# Reworking a nanobody against acylphosphatase, swap by swap

The target was an acylphosphatase from Roseibium, a small enzyme that hydrolyses acyl phosphates. The site lay across two helices and an adjoining loop and strand, with hydrophobic and charged side chains close together. The binder was a 119-residue nanobody, numbered sequentially along its chain and not by an antibody scheme.

Target sequence: MAEERAVHIMVMGRVQGVGYRKWLAKRASSLGLSGWARNLSDGAVEAVLSGPSATVKALLIAAREGPPNALVQEVKVIDEVPLVYGSFEVRETV

Starting nanobody: QVQLVESGGGLVQPGGSLRLSCAASGSVSSLFLVGWYRQAPGEQRESVASMYRDGFINYADSVKGRFTISRDNAKNTVALQMNSLKPEDTAVYYCHALKISGDDVSEYWGQGTQVTVSS

Modelled complex:
Amino acid sequence: MAEERAVHIMVMGRVQGVGYRKWLAKRASSLGLSGWARNLSDGAVEAVLSGPSATVKALLIAAREGPPNALVQEVKVIDEVPLVYGSFEVRETV
Amino acid sequence: QVQLVESGGGLVQPGGSLRLSCAASGSVSSLFLVGWYRQAPGEQRESVASMYRDGFINYADSVKGRFTISRDNAKNTVALQMNSLKPEDTAVYYCHALKISGDDVSEYWGQGTQVTVSS
Repeated sequence: MAEERAVHIMVMGRVQGVGYRKWLAKRASSLGLSGWARNLSDGAVEAVLSGPSATVKALLIAAREGPPNALVQEVKVIDEVPLVYGSFEVRETV
Repeated sequence: QVQLVESGGGLVQPGGSLRLSCAASGSVSSLFLVGWYRQAPGEQRESVASMYRDGFINYADSVKGRFTISRDNAKNTVALQMNSLKPEDTAVYYCHALKISGDDVSEYWGQGTQVTVSS
């Protein structure tokens, strides 16, 4: 069985107003990952990615790309967190 | 375990075309992601085009409509057709791939090929 994990991340750069949350949600959903993404008032995108460890790691690396208009400067893993299940959600800005 | 070798770079006039090719030593169809990055002097390396295993293709906004990524699974190659080239496209272009094996992921980079667009 594949090992599962969930990670809490922050994405910094020109990542708001460019469709980053929806882009990440699409990639995560197509990979069968659970979690959520939301904008923060300081300009970052915050997310949780939950699922098979290798798939989570692969999406973390791919997240440096972002949608066409994004300029991602950093994808920072803050913490490992408890697993999240269900569909990947786009949440409201906080 | 996967080696990536780029070819096709060179000097071209504005408005011209080049086709970059990336030969992979393993099966391209098994890769989670294949694509192209570029880096101009003094700039951050940026994604140009990527193709995911599920068929999703992403292009940087600056190259949409001019560049086309493709792959040939039988030849284990990934190509980038670059049309209507501009001086701003001058950079070292890198082939990039991610492979998922079991509980691990491996990231591979080519050595880079120079593309120079000058009048």

All structures and binding effects were computed, not measured. Each variant was built on the running best and compared with it.

## 1. Y59Q

What Y59Q produced was tighter predicted binding. The starting nanobody, with Tyr59 in CDR2, could not be placed reliably on the target. The variant could, although Gln59 only grazed the target's Pro68, too little contact to explain the gain. The swap was kept.

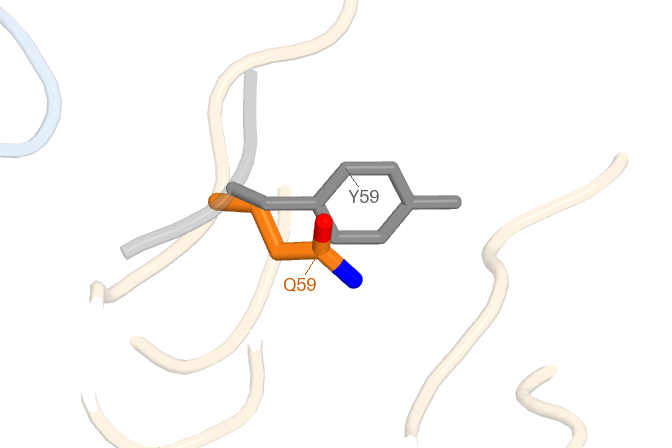
The Y59Q swap, with the old side chain gray and the new one orange; target residues, blue in close-ups, were too distant to be drawn here. Only one of the repeated predictions is pictured each time, with dashes for its possible hydrogen bonds; the discussion ignores those that don't recur across predictions.

## 2. R53W

The change was R53W, and the modelled hold on the target became far tighter. Arg53 in CDR2 had made no lasting contact. Trp53 lay against the target's Arg27, Leu31, Leu59 and Ala62 and hydrogen-bonded to its Ser30, while the binder's Tyr52 gained packing with target Trp23 and Glu65.

The broad indole ring probably suited this largely hydrophobic patch better than a positive charge next to the target's own arginine. This variant became the running best.

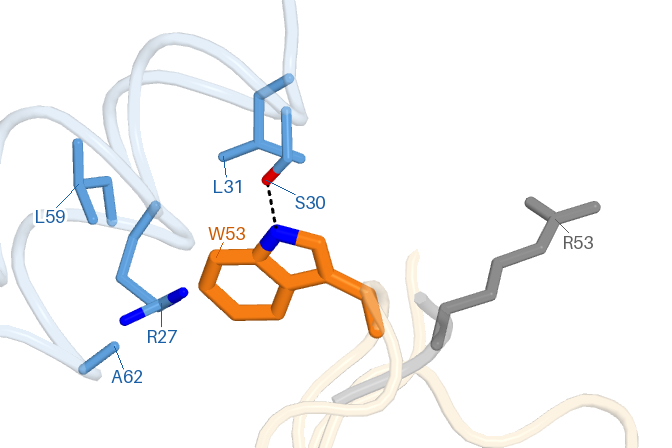
R53W with target Arg27, Ser30, Leu31, Leu59 and Ala62.

## 3. L31F, F56Y and K99L

When L31F, F56Y and K99L were made together, predicted binding went up. Binder positions 31 in CDR1 and 99 in CDR3 had no stable target contact before or after. In CDR2, Tyr56 rested on target Trp23 and Arg27 just as Phe56 had. Elsewhere, the binder's Leu98 gained contact with target Ala58.

The swap next to Leu98 may have adjusted CDR3, but no single change could be credited. All three were carried forward.

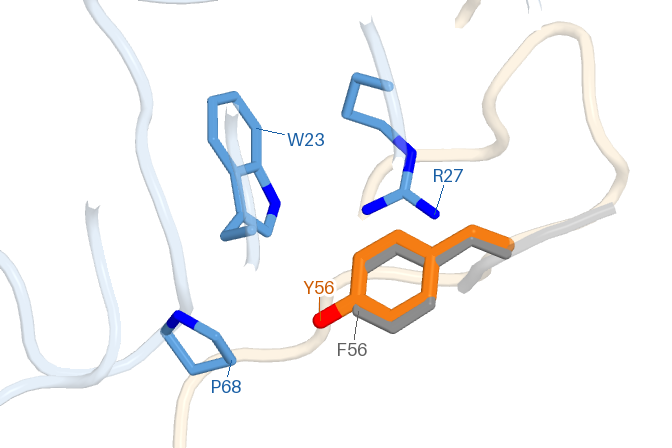
F56Y with target Trp23, Arg27 and Pro68.

## 4. L33I, L98E and D104N

Together, L33I, L98E and D104N produced much weaker computed binding. In CDR1, Ile33 preserved the contact with target Ala62. In CDR3, Glu98 still met target Ile61 but no longer Ala58, and Asn104 gave up the salt bridge to target Lys57. The binder's Trp53 also lost contacts.

Putting a charge on a hydrophobic patch and removing one from an ion pair were both plausible causes, which this variant could not separate. None of the swaps was kept.

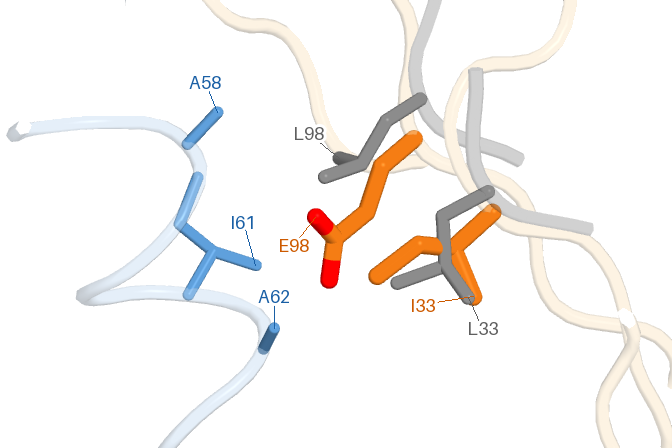
L98E and L33I with target Ala58, Ile61 and Ala62.

## 5. D54N

With D54N, the predicted hold was far looser. Asp54 in CDR2 had formed a salt bridge with target Arg27 and leaned on Ser30, whereas Asn54 merely brushed that serine. The binder's Tyr52 and Trp53 lost contacts too, and new ones from framework Gln44 and Asp61 did not compensate.

Asparagine is nearly the same size as aspartate, so the missing charge was the likely cause. Asp54 stayed.

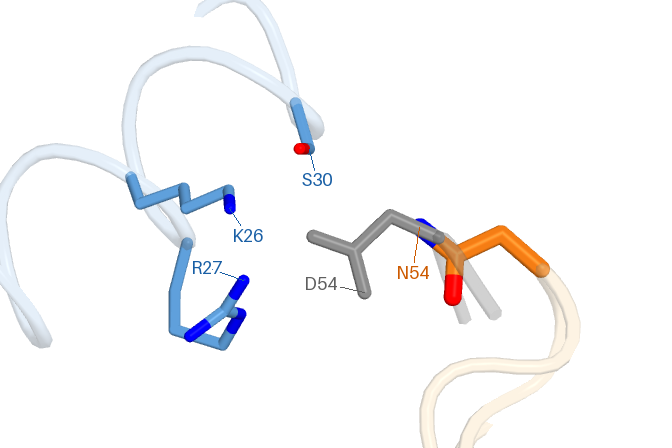
D54N with target Lys26, Arg27 and Ser30.

## 6. Y52R

Making Y52R sent predicted binding sharply down. Tyr52 in CDR2 had nestled among target Trp23, Arg27, Ala62 and Glu65, hydrogen-bonding to the glutamate. With Arg52, the complex could no longer be modelled with confidence.

Arginine might have paired with target Glu65, but it presumably also brought a long, positive side chain close to Arg27. The swap was discarded.

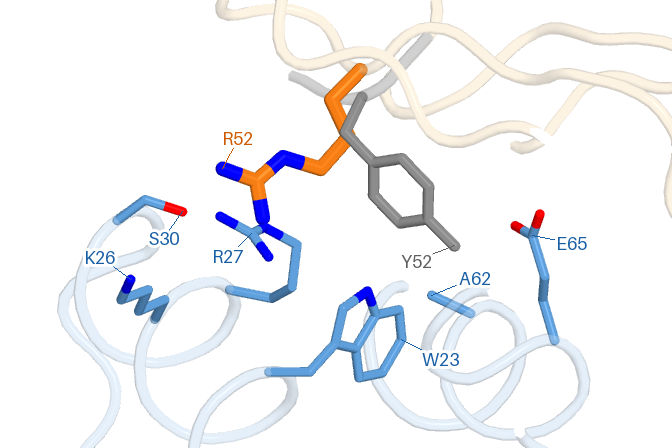
Y52R laid onto the earlier design's pose, with target residues including Trp23, Arg27, Ala62 and Glu65.

## 7. Y52E

What Y52E produced was far weaker modelled binding. Again, the tyrosine's packing and hydrogen bond gave way to an uncertain placement. Both charges had now fared badly, suggesting that a position flanked by target Arg27 and Glu65 preferred a neutral ring able to hydrogen-bond. The running best was unchanged.

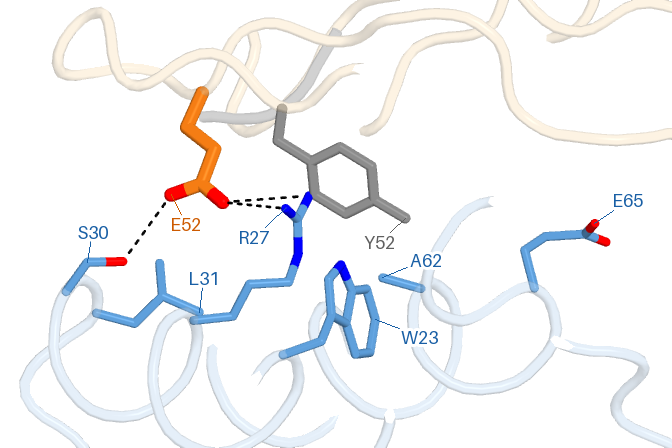
Y52E with target residues including Trp23, Arg27, Ala62 and Glu65.

## 8. N58T

The swap was N58T, and its computed effect was a much looser hold. Asn58 in CDR2 had hydrogen-bonded to target Glu65 and the backbone of Gly66, while lying against Glu65 and Pro68. Thr58 retained only the bond to the glutamate. Being shorter and branched, threonine probably could not reach the target's loop. It was not adopted.

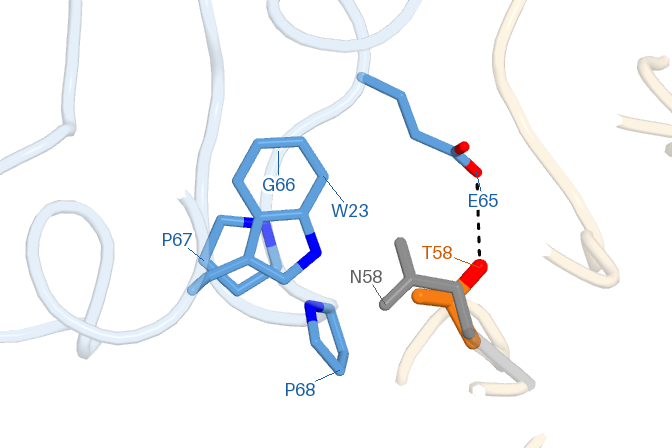
N58T with target Trp23, Glu65, Gly66, Pro67 and Pro68.

## 9. Y56F, N58T and D104E

When Y56F, N58T and D104E were combined, predicted binding fell steeply. Phe56 kept contact with target Arg27 but not Trp23, and Thr58 only skimmed target Pro68. Glu104, despite keeping its charge, traded the salt bridge to target Lys57 for a faint touch on Ala54. The binder's Trp53 also lost hydrogen bonds.

N58T had been very costly alone, so the price of the other swaps remained unknown. All three were dropped.

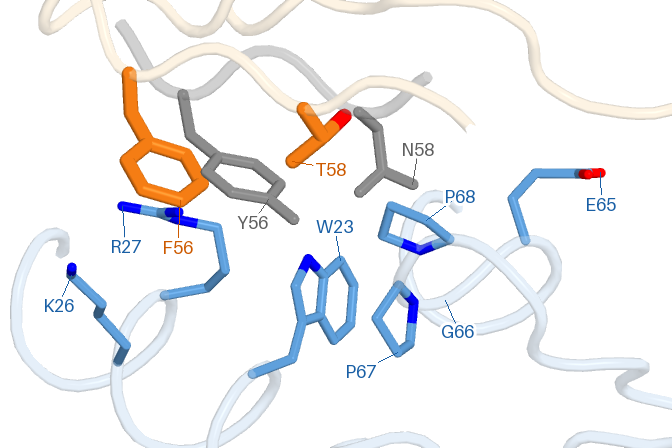
N58T and Y56F with target residues including Trp23, Arg27, Glu65 and Pro68.

## 10. N58E

N58E produced much weaker predicted binding. Where Asn58 had bonded to target Glu65 and Gly66, Glu58 left the nanobody without a dependable placement. A glutamate carboxylate cannot donate hydrogen bonds as an amide does, and it may also have repelled target Glu65. Asn58 remained.

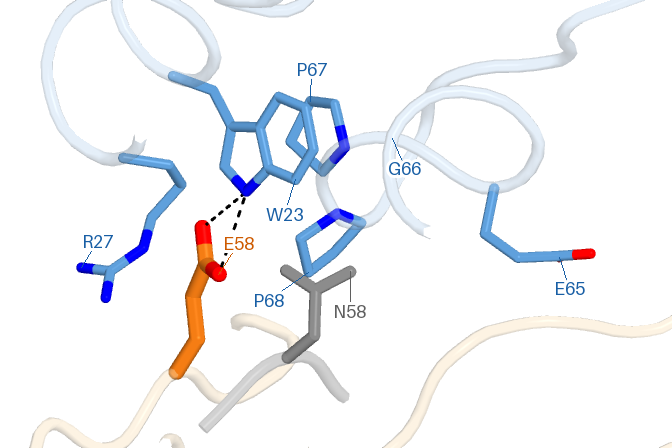
N58E with target residues including Glu65, Gly66 and Pro68.

## 11. L98P

After L98P, the modelled hold was far looser. Leu98 in CDR3 had covered target Ala58 and Ile61, but Pro98 reached only the isoleucine. The binder's Phe32, Ser47 and Val105 lost packing as well, although its Asp54 gained some with target Arg27.

Proline's short reach and constrained backbone may have disturbed the fit beyond its own position. The leucine was retained.

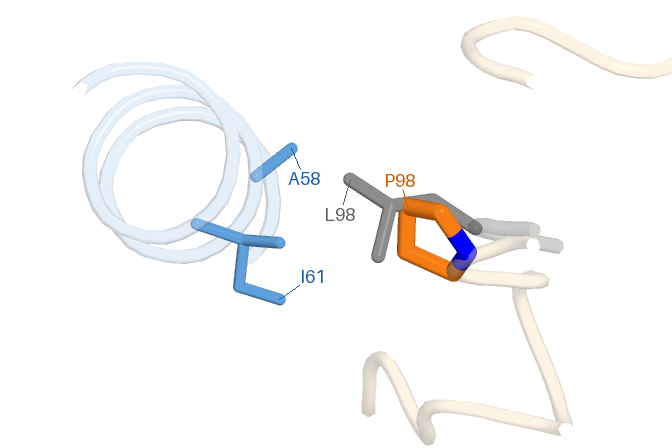
L98P with target Ala58 and Ile61.

## 12. Y56H

With Y56H in place, computed binding dropped a long way. Tyr56 had spanned target Trp23 and Arg27, whereas His56 met Lys26 and Arg27 and left the tryptophan. The binder's Trp53 also lost its hydrogen bonds to target Ser30 and the Arg27 backbone. The smaller, more polar ring seemed a poorer partner for target Trp23, and the variant was set aside.

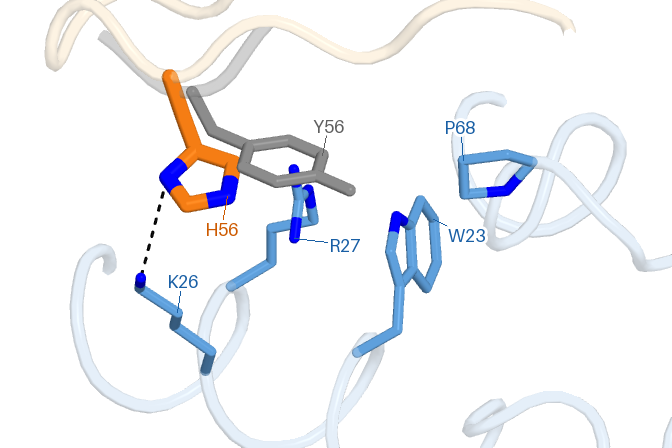
Y56H with target Trp23, Lys26, Arg27 and Pro68.

## 13. S50M

What S50M produced was far weaker predicted binding. Ser50 in CDR2 had hydrogen-bonded to target Glu65, while Met50 simply pressed against it. The bond from binder Trp53 to the target's Arg27 backbone disappeared, as did the salt bridge from binder Asp104 to target Lys57.

A bulkier, nonpolar side chain probably deprived the glutamate of a partner and shifted the nanobody. Ser50 was kept.

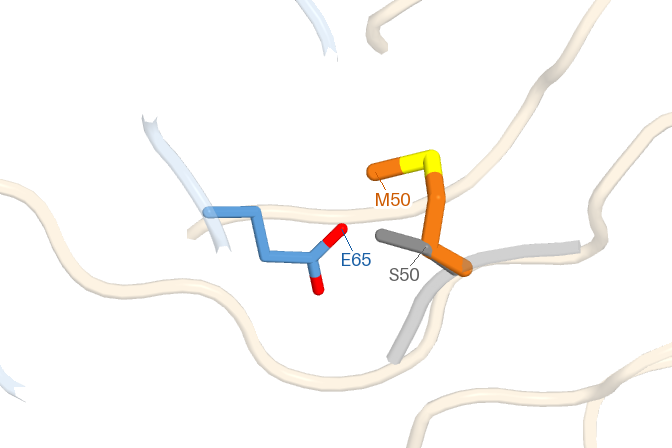
S50M with target Glu65.

## 14. N58A, H96L and V105Y

The changes were N58A, H96L and V105Y, and the expected hold became much looser. No reliable complex emerged. Previously, Asn58 had engaged the target's loop, His96 in CDR3 had made no regular contact, and Val105 had touched target Ala54 and Ala58 while its backbone bonded to Lys57.

Losing the amide fitted the other results at position 58, but either CDR3 swap could have contributed. The running best stood.

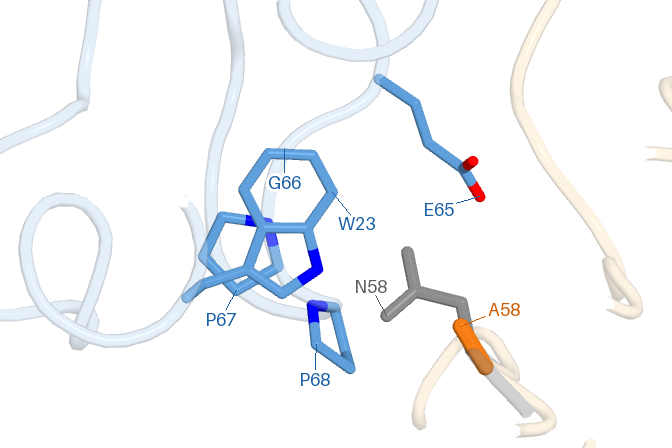
N58A laid onto the earlier design's pose, with target residues including Glu65, Gly66 and Pro68.

## 15. Y56A

Making Y56A greatly lowered predicted binding. Tyr56 had lain across target Trp23 and Arg27, but Ala56 scarcely reached the arginine. The binder's Tyr52 also lost packing with target Trp23 and Glu65, suggesting that the ring at position 56 helped seat its neighbours. The swap was rejected.

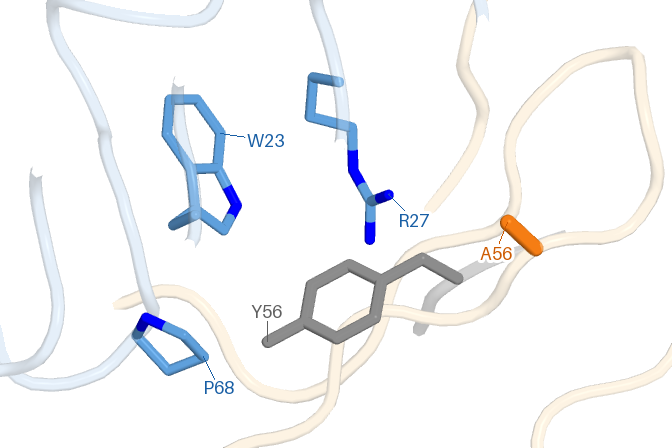
Y56A with target Trp23, Arg27 and Pro68.

## 16. Y52H

What Y52H produced was tighter computed binding. In place of tyrosine's broad packing and its bond to target Glu65, His52 hydrogen-bonded to both Arg27 and Glu65. The binder's Tyr56 gained a hydrogen bond to target Trp23, and framework Asp61 gained packing and a backbone bond with target Pro68, although binder Ser47 and Trp53 gave up some contacts.

Neutral histidine can donate and accept hydrogen bonds at once, which may explain why it suited a spot between opposite charges where arginine and glutamate had not. The swap was kept.

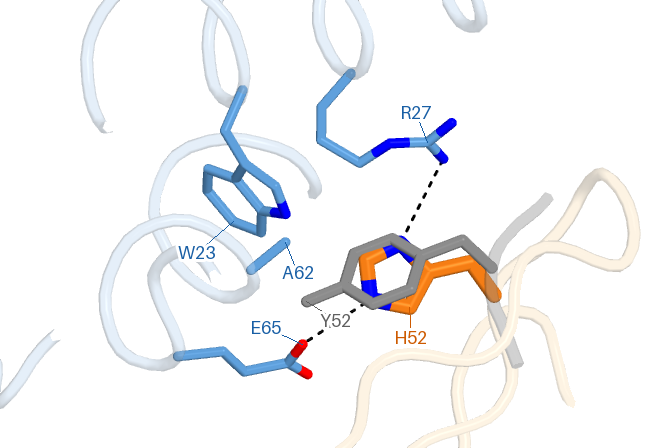
Y52H with target Trp23, Arg27, Ala62 and Glu65.

## The resulting design

Variant 16 was the best overall, carrying L31F, Y52H, R53W, F56Y, Y59Q and K99L. Its interface was modelled with confidence, and its predicted binding was far stronger than the starting nanobody's.

Final sequence: QVQLVESGGGLVQPGGSLRLSCAASGSVSSFFLVGWYRQAPGEQRESVASMHWDGYINQADSVKGRFTISRDNAKNTVALQMNSLKPEDTAVYYCHALLISGDDVSEYWGQGTQVTVSS

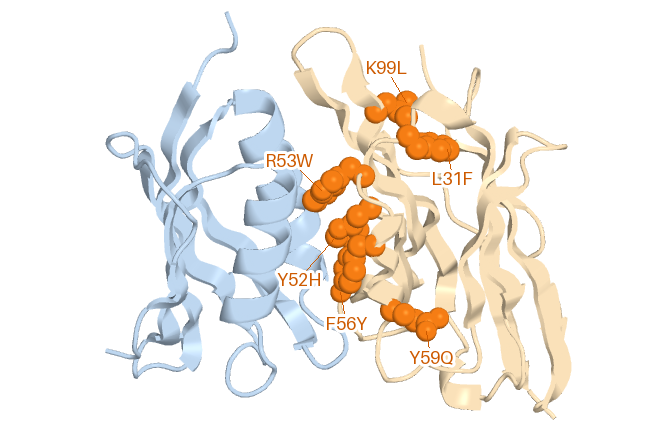
The final complex, with the target pale blue, the binder pale orange and side chains that differed from the start as orange spheres.

## What this target wanted from a binder

The predictions favored an interface centred on CDR2. They called for tryptophan at binder position 53 against target Leu31 and Ala62, a negative charge at 54 for target Arg27, and a large ring such as tyrosine at 56 beside target Trp23. Around target Glu65, they favored neutral hydrogen-bonding partners: a small serine at 50, a bridging histidine at 52 and an asparagine at 58. Glutamine was preferred to tyrosine at 59, for unclear reasons.

In CDR3, the models favored leucine at 98 against target Ala58 and Ile61. Binder Asp104 and Glu107 paired with target Lys57 and Arg64 respectively, although neither was tested alone.

The predictions argued against a charge at binder position 52, a neutral residue at 54, nonpolar bulk at 50, a small side chain at 56, a shorter or acidic one at 58, and proline at 98.